Student: The target is a DUF1540 domain-containing protein from unclassified Candidatus Epulonipiscium: MPRLICNVDTCGHHYDSLCGLNSIGITGSSATTDSETKCSNFITYAGASNSMTGGSLNLDVQCQAVNCTHNERQKCQADFISIAGINAFTESDTECSGFCPK

The starting minibinder is: SMVMNLKRAVREIILEYPEKDDARILLSQLDNATTEVEVLKVFARTRKTLAQKQGHNRPLTKSEMARITEAIQN

A model of the two together, with the target as the first chain:
């Protein structure tokens, strides 16, 4: 399970640079660059506040980006990854900064 | 220890910043960090603030990702 720092402060699962989920999905089965990957769990709130209390540094990361060297059977085996997309409006504004092409 | 390796890596990255007043604040926060998660949060807050000031949406570089990964592994 990689250590994950999330920079997507507009996501409803974001809490103090961590993700409040136990598992996330990264899409981009044809990705050759970071910008072609996305966090599929990105969500916005319609007027509700996020009440999650804390998150874990280590997350289970399911990843479709099979061109990444860290991808093993669609799971991320990196020691550290970061999700980029400060002020993201949609999941397409997010990306995995840990993507490393084969 | 891995926490000490992480603090060393993050310190080296902060010392490369051209904004010396910002670097001093971040080094003080880093000195107070005692856990892996606290160290990585100091780093994440630093990079997010600088990226926002520069109008960028990607706070961490590939070089920084690699340096953090190496510190975790050693």
């Amino acid at each position: 399970m990689p250590r994950l720092i999330c920079n997507v402060d507009t996501c409803g699962h974001h809490y103090d640079s961590l993700c409040g989920l136990n598992s996330i999905g990264i899409t981009g089965s044809s990705a050759t660059t970071d910008s072609e990957t996305k966090c599929s769990n990105f969500i916005t709130y319609a007027g509700a506040s996020n009440s999650m209390t804390g998150g874990s540094l280590n997350l289970d990361v399911q990843c479709q980006a099979v061109n990444c060297t860290h991808n093993e059977r669609q799971k991320c085996q990196a020691d550290f990854i970061s999700i980029a997309g400060i002020n993201a409006f949609t999941e397409s504004d997010t990306e995995c900064s840990g993507f490393c092409p084969k | 220890s891995m926490v000490m390796n992480l603090k060393r890596a993050v310190r080296e990255i902060i010392l490369e910043y051209p904004e010396k007043d910002d670097a001093r604040i971040l080094l003080s926060q880093l000195d107070n960090a005692t856990t892996e998660v606290e160290v990585l949060k100091v780093f994440a807050r630093t990079r997010k603030t600088l990226a926002q000031k520069q109008g960028h949406n990607r706070p961490l570089t590939k070089s920084e990702m690699a340096r953090i990964t190496e510190a975790i592994q050693n």

Tutor: All structures and binding effects here are computed, not measured, and may be mistaken.

Student: The binder's Ser63 makes no steady target contact. What does Ser63→Met do to complex formation?

Tutor: It is predicted to leave it unaffected. Methionine finds no partner either, and binder Lys62 loses its salt bridge to target Asp34. The starting design remains the baseline, which only an improvement replaces.

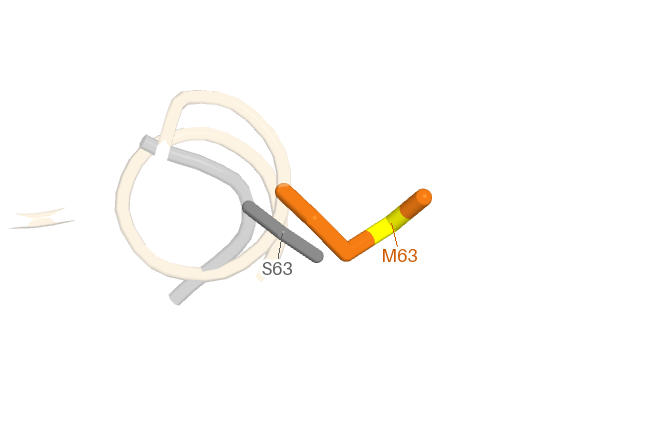
Ser63→Met, with the old side chain gray and the new orange; target residues, blue in close-ups, are too distant to appear. In every panel, a dashed line is a polar contact in that particular model; a bond that most other predictions lack is treated as absent in the text.

Student: Asn57, in a binder loop, grazes target Ala84, Gly85 and Ile86. Is Asn57→Arg stronger or weaker?

Tutor: Neither; predicted binding is about equal. Arginine rests against target Gly85 and Asp93 and hydrogen-bonds to the latter's backbone, without evident benefit.

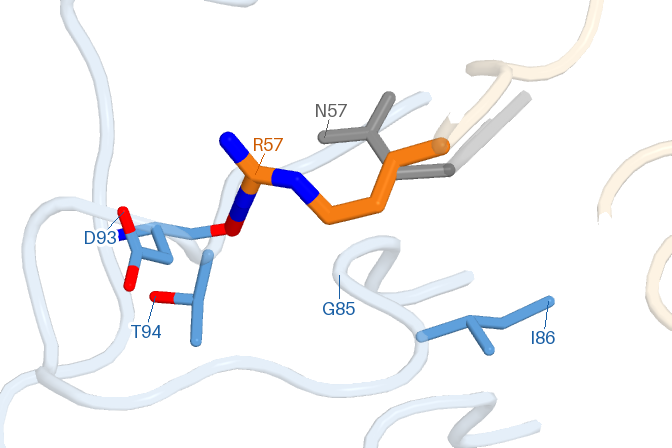
Asn57→Arg beside target Gly85, Ile86, Asp93 and Thr94.

Student: Arg58, in binder helix 4, has no lasting target contact. Does binding drop with Arg58→Ser?

Tutor: No, it is expected to hold steady. Serine is equally unengaged.

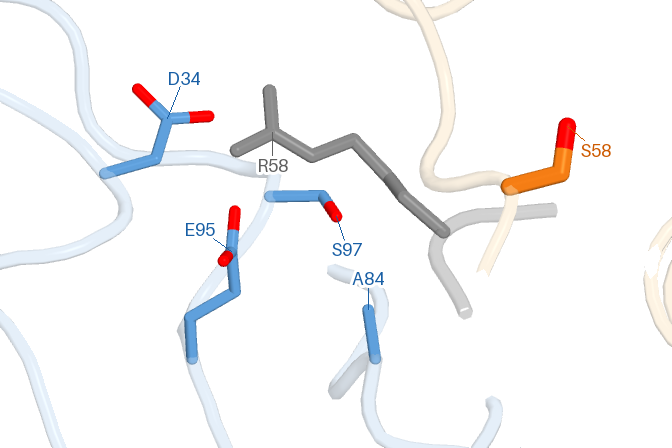
Arg58→Ser with target Asp34, Ala84, Glu95 and Ser97.

Student: Arg45, in binder helix 3, brushes target Asp16. How does Arg45→Lys + Arg58→Ser affect complex formation?

Tutor: No real change is predicted. Neither new residue holds on to the target, though binder Leu40 now reaches target Arg3.

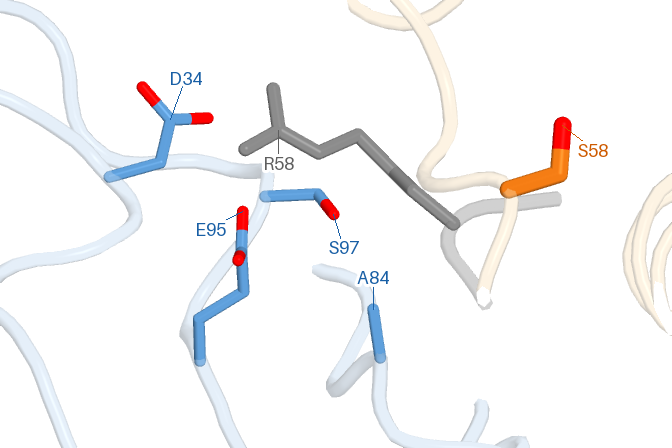
Arg58→Ser in the double mutant, with target Asp34, Ala84, Glu95 and Ser97.

Student: And Arg45→Lys alone: stronger or weaker?

Tutor: About equal, as modelled. The glancing contact with target Asp16 disappears, so it probably contributes little.

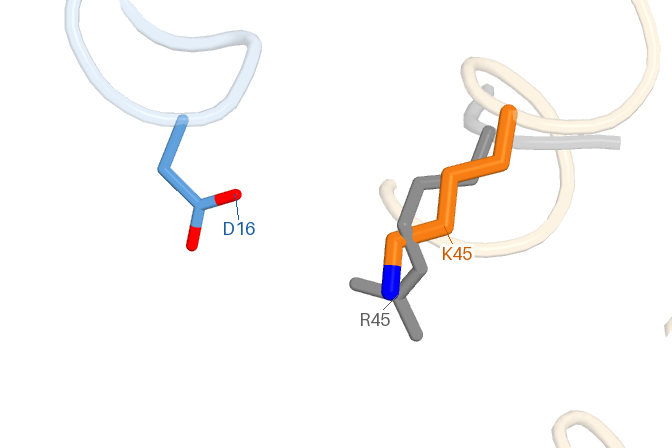
Arg45→Lys near target Asp16.

Student: Binder Glu36, in helix 3, lies against target Arg3 and Leu57, salt-bridging the arginine; binder Gln52 has no target partner. Does binding drop with Glu36→Trp + Gln52→His?

Tutor: Yes, predicted binding drops sharply. Tryptophan touches both residues but cannot pair with the positive charge, while His52 stays unengaged. Binder Val37 and Leu40 also lose target Leu18 and Leu57, respectively. The missing salt bridge is a plausible cause, though neither mutation is tested alone.

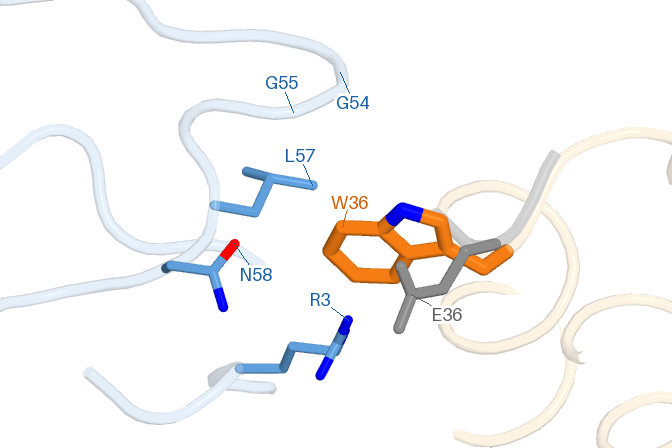
Glu36→Trp beside target Arg3 and Leu57.

Student: Binder Pro59, in helix 4, rests on target Ala84. Does Pro59→Arg favour complex formation?

Tutor: It is predicted to make little difference. Arginine instead salt-bridges target Glu95, perhaps an even trade.

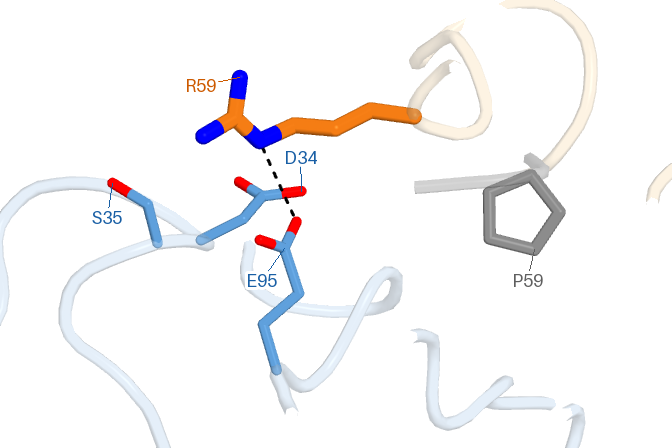
Pro59→Arg near target Asp34, Ser35 and Glu95, with the old binder overlaid on the new pose.

Student: Binder Lys41, in helix 3, lies against target Asp16 and Leu18, salt-bridging the aspartate. Is Lys41→Asn stronger or weaker?

Tutor: Much weaker, by prediction. Asparagine only skims target Ile5, Asp16 and Ser17. Short and neutral, it probably lacks both the reach to cover the leucine and the charge to complement the aspartate.

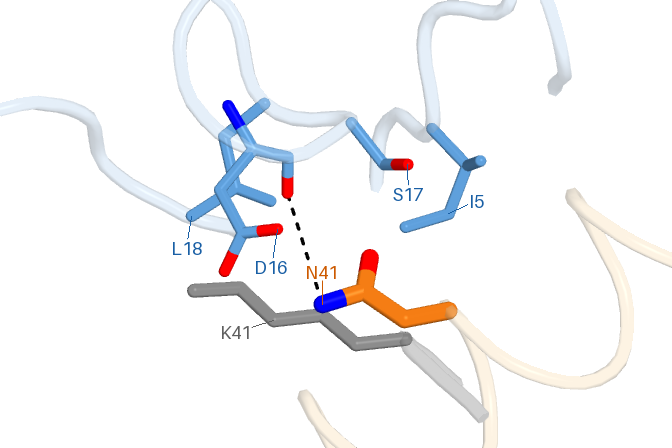
Lys41→Asn with target Ile5, Asp16, Ser17 and Leu18.

Student: Binder Met65, in helix 4, nestles against target Phe80, Ile81 and Ser97, while binder Arg58 is free. Does binding drop with Arg58→Ser + Met65→Glu?

Tutor: No, computed binding holds steady. Glutamate exchanges that packing for a hydrogen bond to target His70. Binder Leu40 and Ala44 gain contacts, which may compensate.

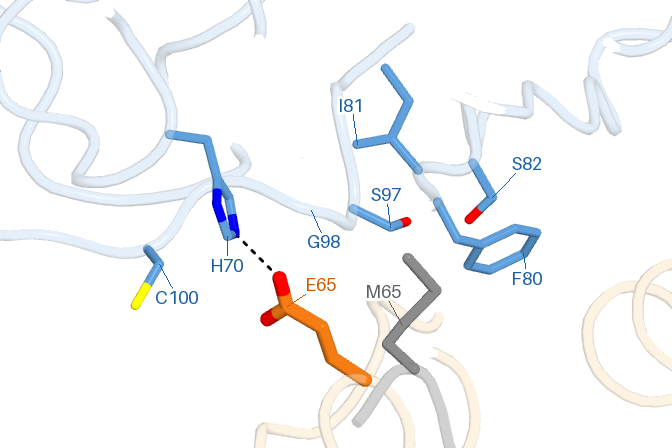
Met65→Glu among target His70, Phe80, Ile81 and Ser97.

Student: Binder Leu40, in helix 3, touches target Ile5, Leu57 and Phe80, and binder Pro59 meets target Ala84. What does Leu40→Ile + Pro59→Ser do?

Tutor: Complex formation is predicted to be disfavoured. Isoleucine loses Phe80, serine holds nothing, and binder Val37 leaves target Leu18. Branching nearer the backbone may fit this hydrophobic patch poorly, but losing proline could also matter.

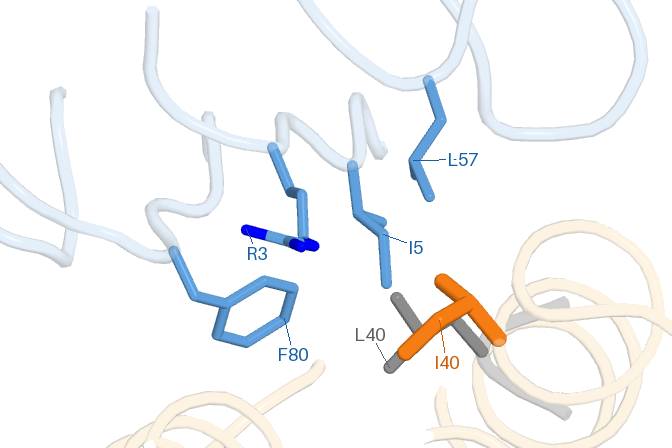
Leu40→Ile among target Arg3, Ile5, Leu57 and Phe80.

Student: Binder Lys48, in helix 3, salt-bridges target Asp9 and touches Ile86. Is Lys48→Met stronger or weaker?

Tutor: Neither, in the prediction. Methionine settles against target Asn7 while other contacts shift, suggesting this salt bridge is dispensable.

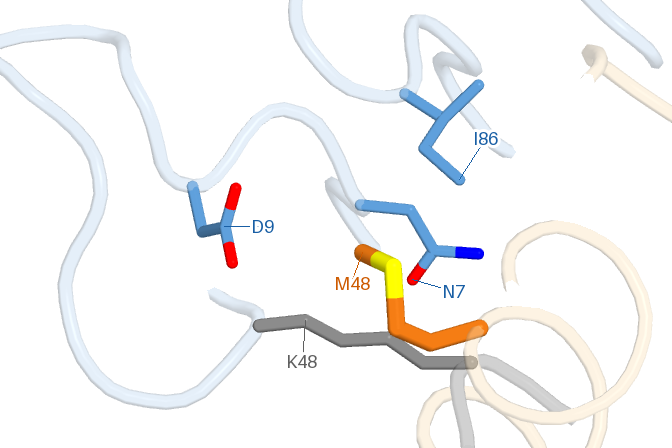
Lys48→Met near target Asn7, Asp9 and Ile86.

Student: Pro18, in a binder loop, lies away from the target. Does binding drop with Pro18→Val?

Tutor: No, it is predicted to climb, and this becomes the baseline. Valine is also out of reach, so direct contacts don't explain the gain. Binder Leu40 gains target Arg3, binder Ala44 gains target Ile5 and Asn7, and binder Met65 loses target Phe80. The loop may influence how the helices sit.

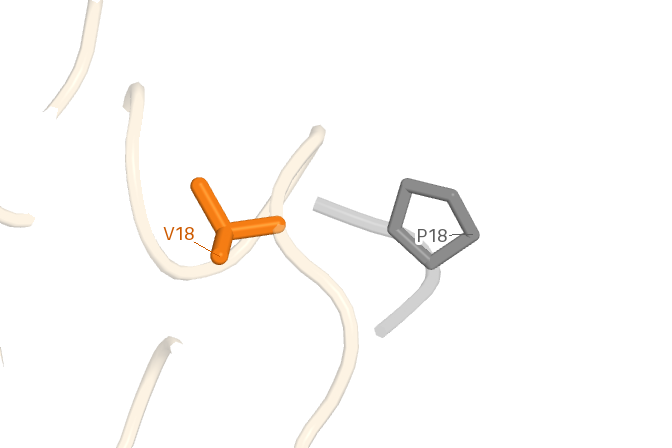
Pro18→Val, with the old binder overlaid on the new pose and no target residue nearby.

Student: His56, in another binder loop, has no steady target partner. How does His56→Tyr affect complex formation?

Tutor: It is predicted to be disfavoured against the new baseline. Tyrosine finds no partner, while binder Arg47 loses target Ser82 and binder Asn57 loses target Ala84 and Glu95. Those losses may outweigh binder Met65 regaining target Phe80.

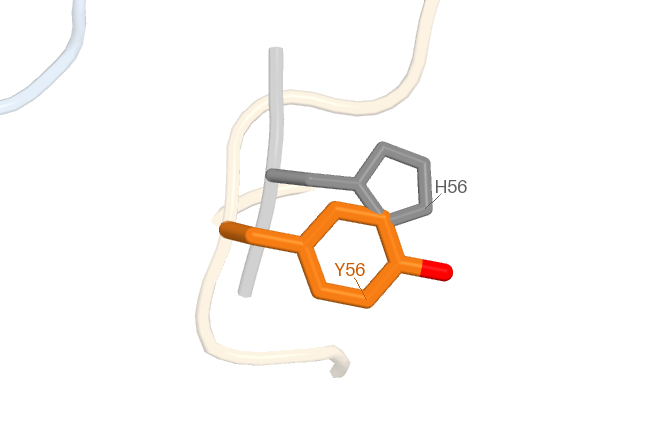
His56→Tyr, with no target residue close enough to draw.

Student: Binder Arg47, in helix 3, hydrogen-bonds to target Asn7, Ser82 and Ser97 in this baseline. Is Arg47→Leu stronger or weaker?

Tutor: Modelled binding is about equal. Leucine's side chain cannot make those bonds and merely grazes the target. New contacts from binder Asn57, Pro59 and Leu60 may offset the loss.

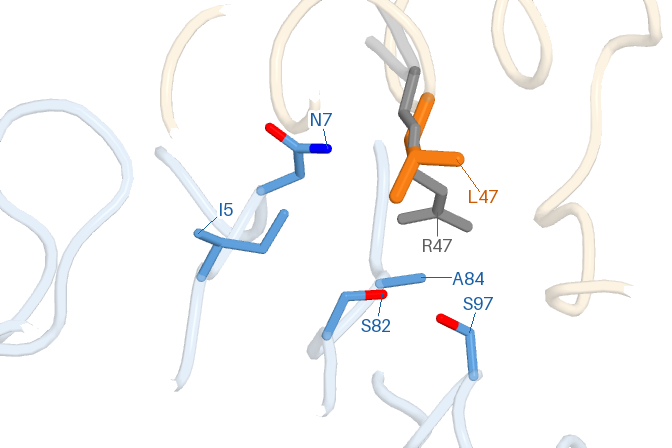
Arg47→Leu with target Ile5, Asn7, Ser82 and Ser97.

Student: Neither binder His56 nor Glu64, in helix 4, steadily touches the target. Does binding drop with His56→Tyr + Glu64→Leu?

Tutor: No, predicted binding climbs, and both join Pro18→Val in the baseline. Tyrosine now lies against target Ala84 and Glu95, hydrogen-bonding to the glutamate, and binder Arg58 and Lys62 close on target Asp34. Leu64 makes no steady target contact. Since tyrosine alone fares worse, leucine seems to help indirectly, perhaps by positioning the loop.

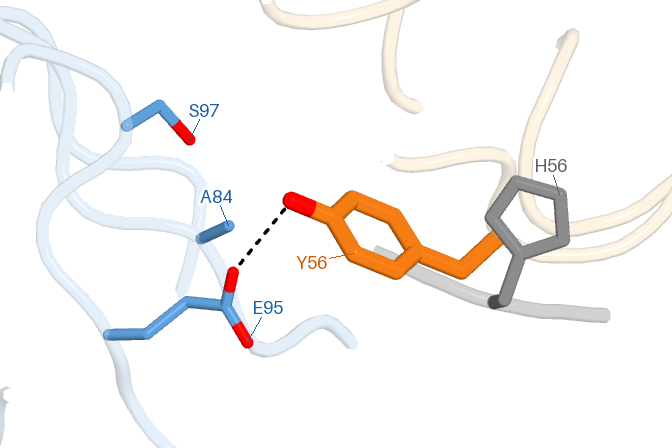
His56→Tyr in the double mutant, beside target Ala84, Glu95 and Ser97.

Student: Binder Lys20, in helix 2, and Ala66, in helix 4, lack target partners. What does Lys20→Glu + Ala66→Ser do?

Tutor: Complex formation is predicted to be unaffected. Both replacements stay off the interface.

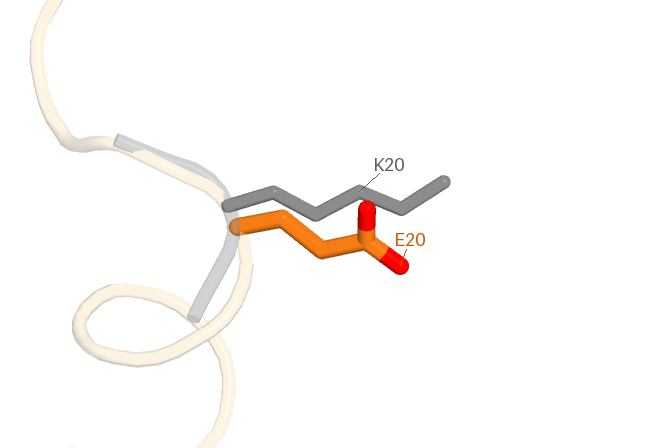
Lys20→Glu, with no target residue nearby.

Student: Binder Met65 now touches target Phe80, Ile81, Ser82 and Ser97. Is Lys20→Glu + Met65→Val stronger or weaker?

Tutor: Neither, as computed. Glutamate remains unengaged and the smaller valine keeps only Phe80, so methionine's reach appears unnecessary.

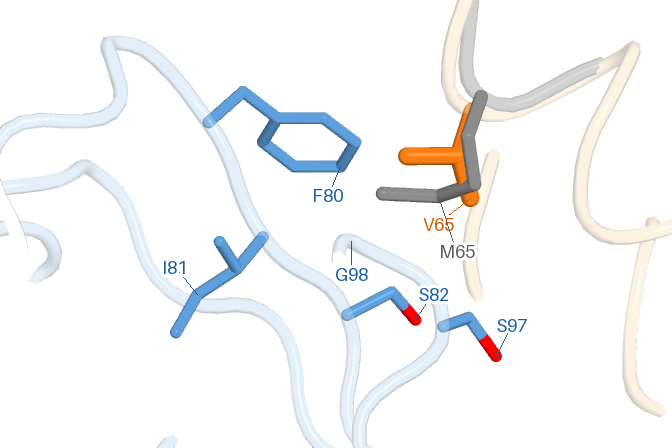
Met65→Val among target Phe80, Ile81, Ser82 and Ser97.

Student: Binder Arg47 now only brushes the target around Asn7 and Ser82, while binder Tyr56 holds target Ala84 and Glu95. Does binding drop with Arg47→His + Tyr56→Phe?

Tutor: No, it is expected to hold steady. Histidine skims Asn7, and phenylalanine keeps the ring's packing without the hydrogen bond, suggesting the hydroxyl is optional.

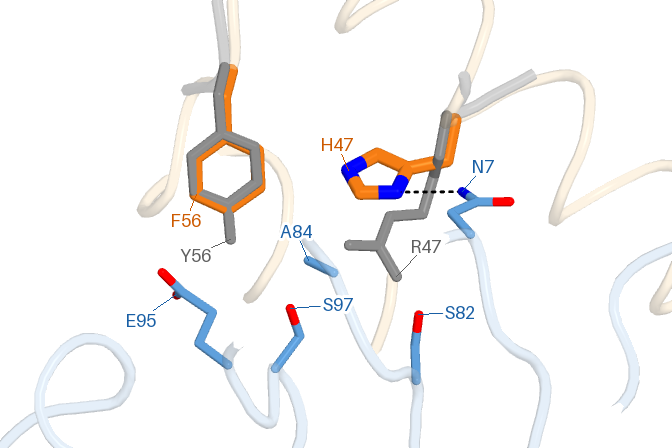
Arg47→His + Tyr56→Phe with target Asn7, Ser82, Ala84 and Glu95.

Student: Which design is best overall?

Tutor: Pro18→Val + His56→Tyr + Glu64→Leu, predicted to bind far better than the start, with a confidently modelled interface: SMVMNLKRAVREIILEYVEKDDARILLSQLDNATTEVEVLKVFARTRKTLAQKQGYNRPLTKSLMARITEAIQN

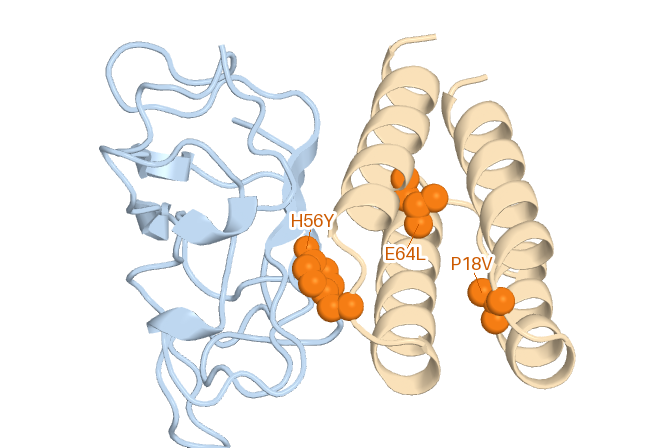
The final complex, with the target pale blue, the binder pale orange and the mutated side chains as orange spheres.

Student: What does this target want from a binder?

Tutor: The predictions favour hydrophobic packing flanked by complementary charges. On binder helix 3, the clearest need is a long, positive residue at 41 for target Asp16 and Leu18. Paired mutations also suggest keeping an acid at 36 for target Arg3, and leucine at 40 for target Ile5, Leu57 and Phe80. On helix 4, binder Ile68 and Ile72 cover that phenylalanine too, though neither is varied.

The predictions also favour binder Val18, and an aromatic ring at 56 together with Leu64. Binder positions 47, 48 and 65 tolerate the replacements tried despite their contacts. Avoid a short, neutral residue at 41 and tyrosine at 56 without Leu64, and be wary of tryptophan at 36 or isoleucine at 40.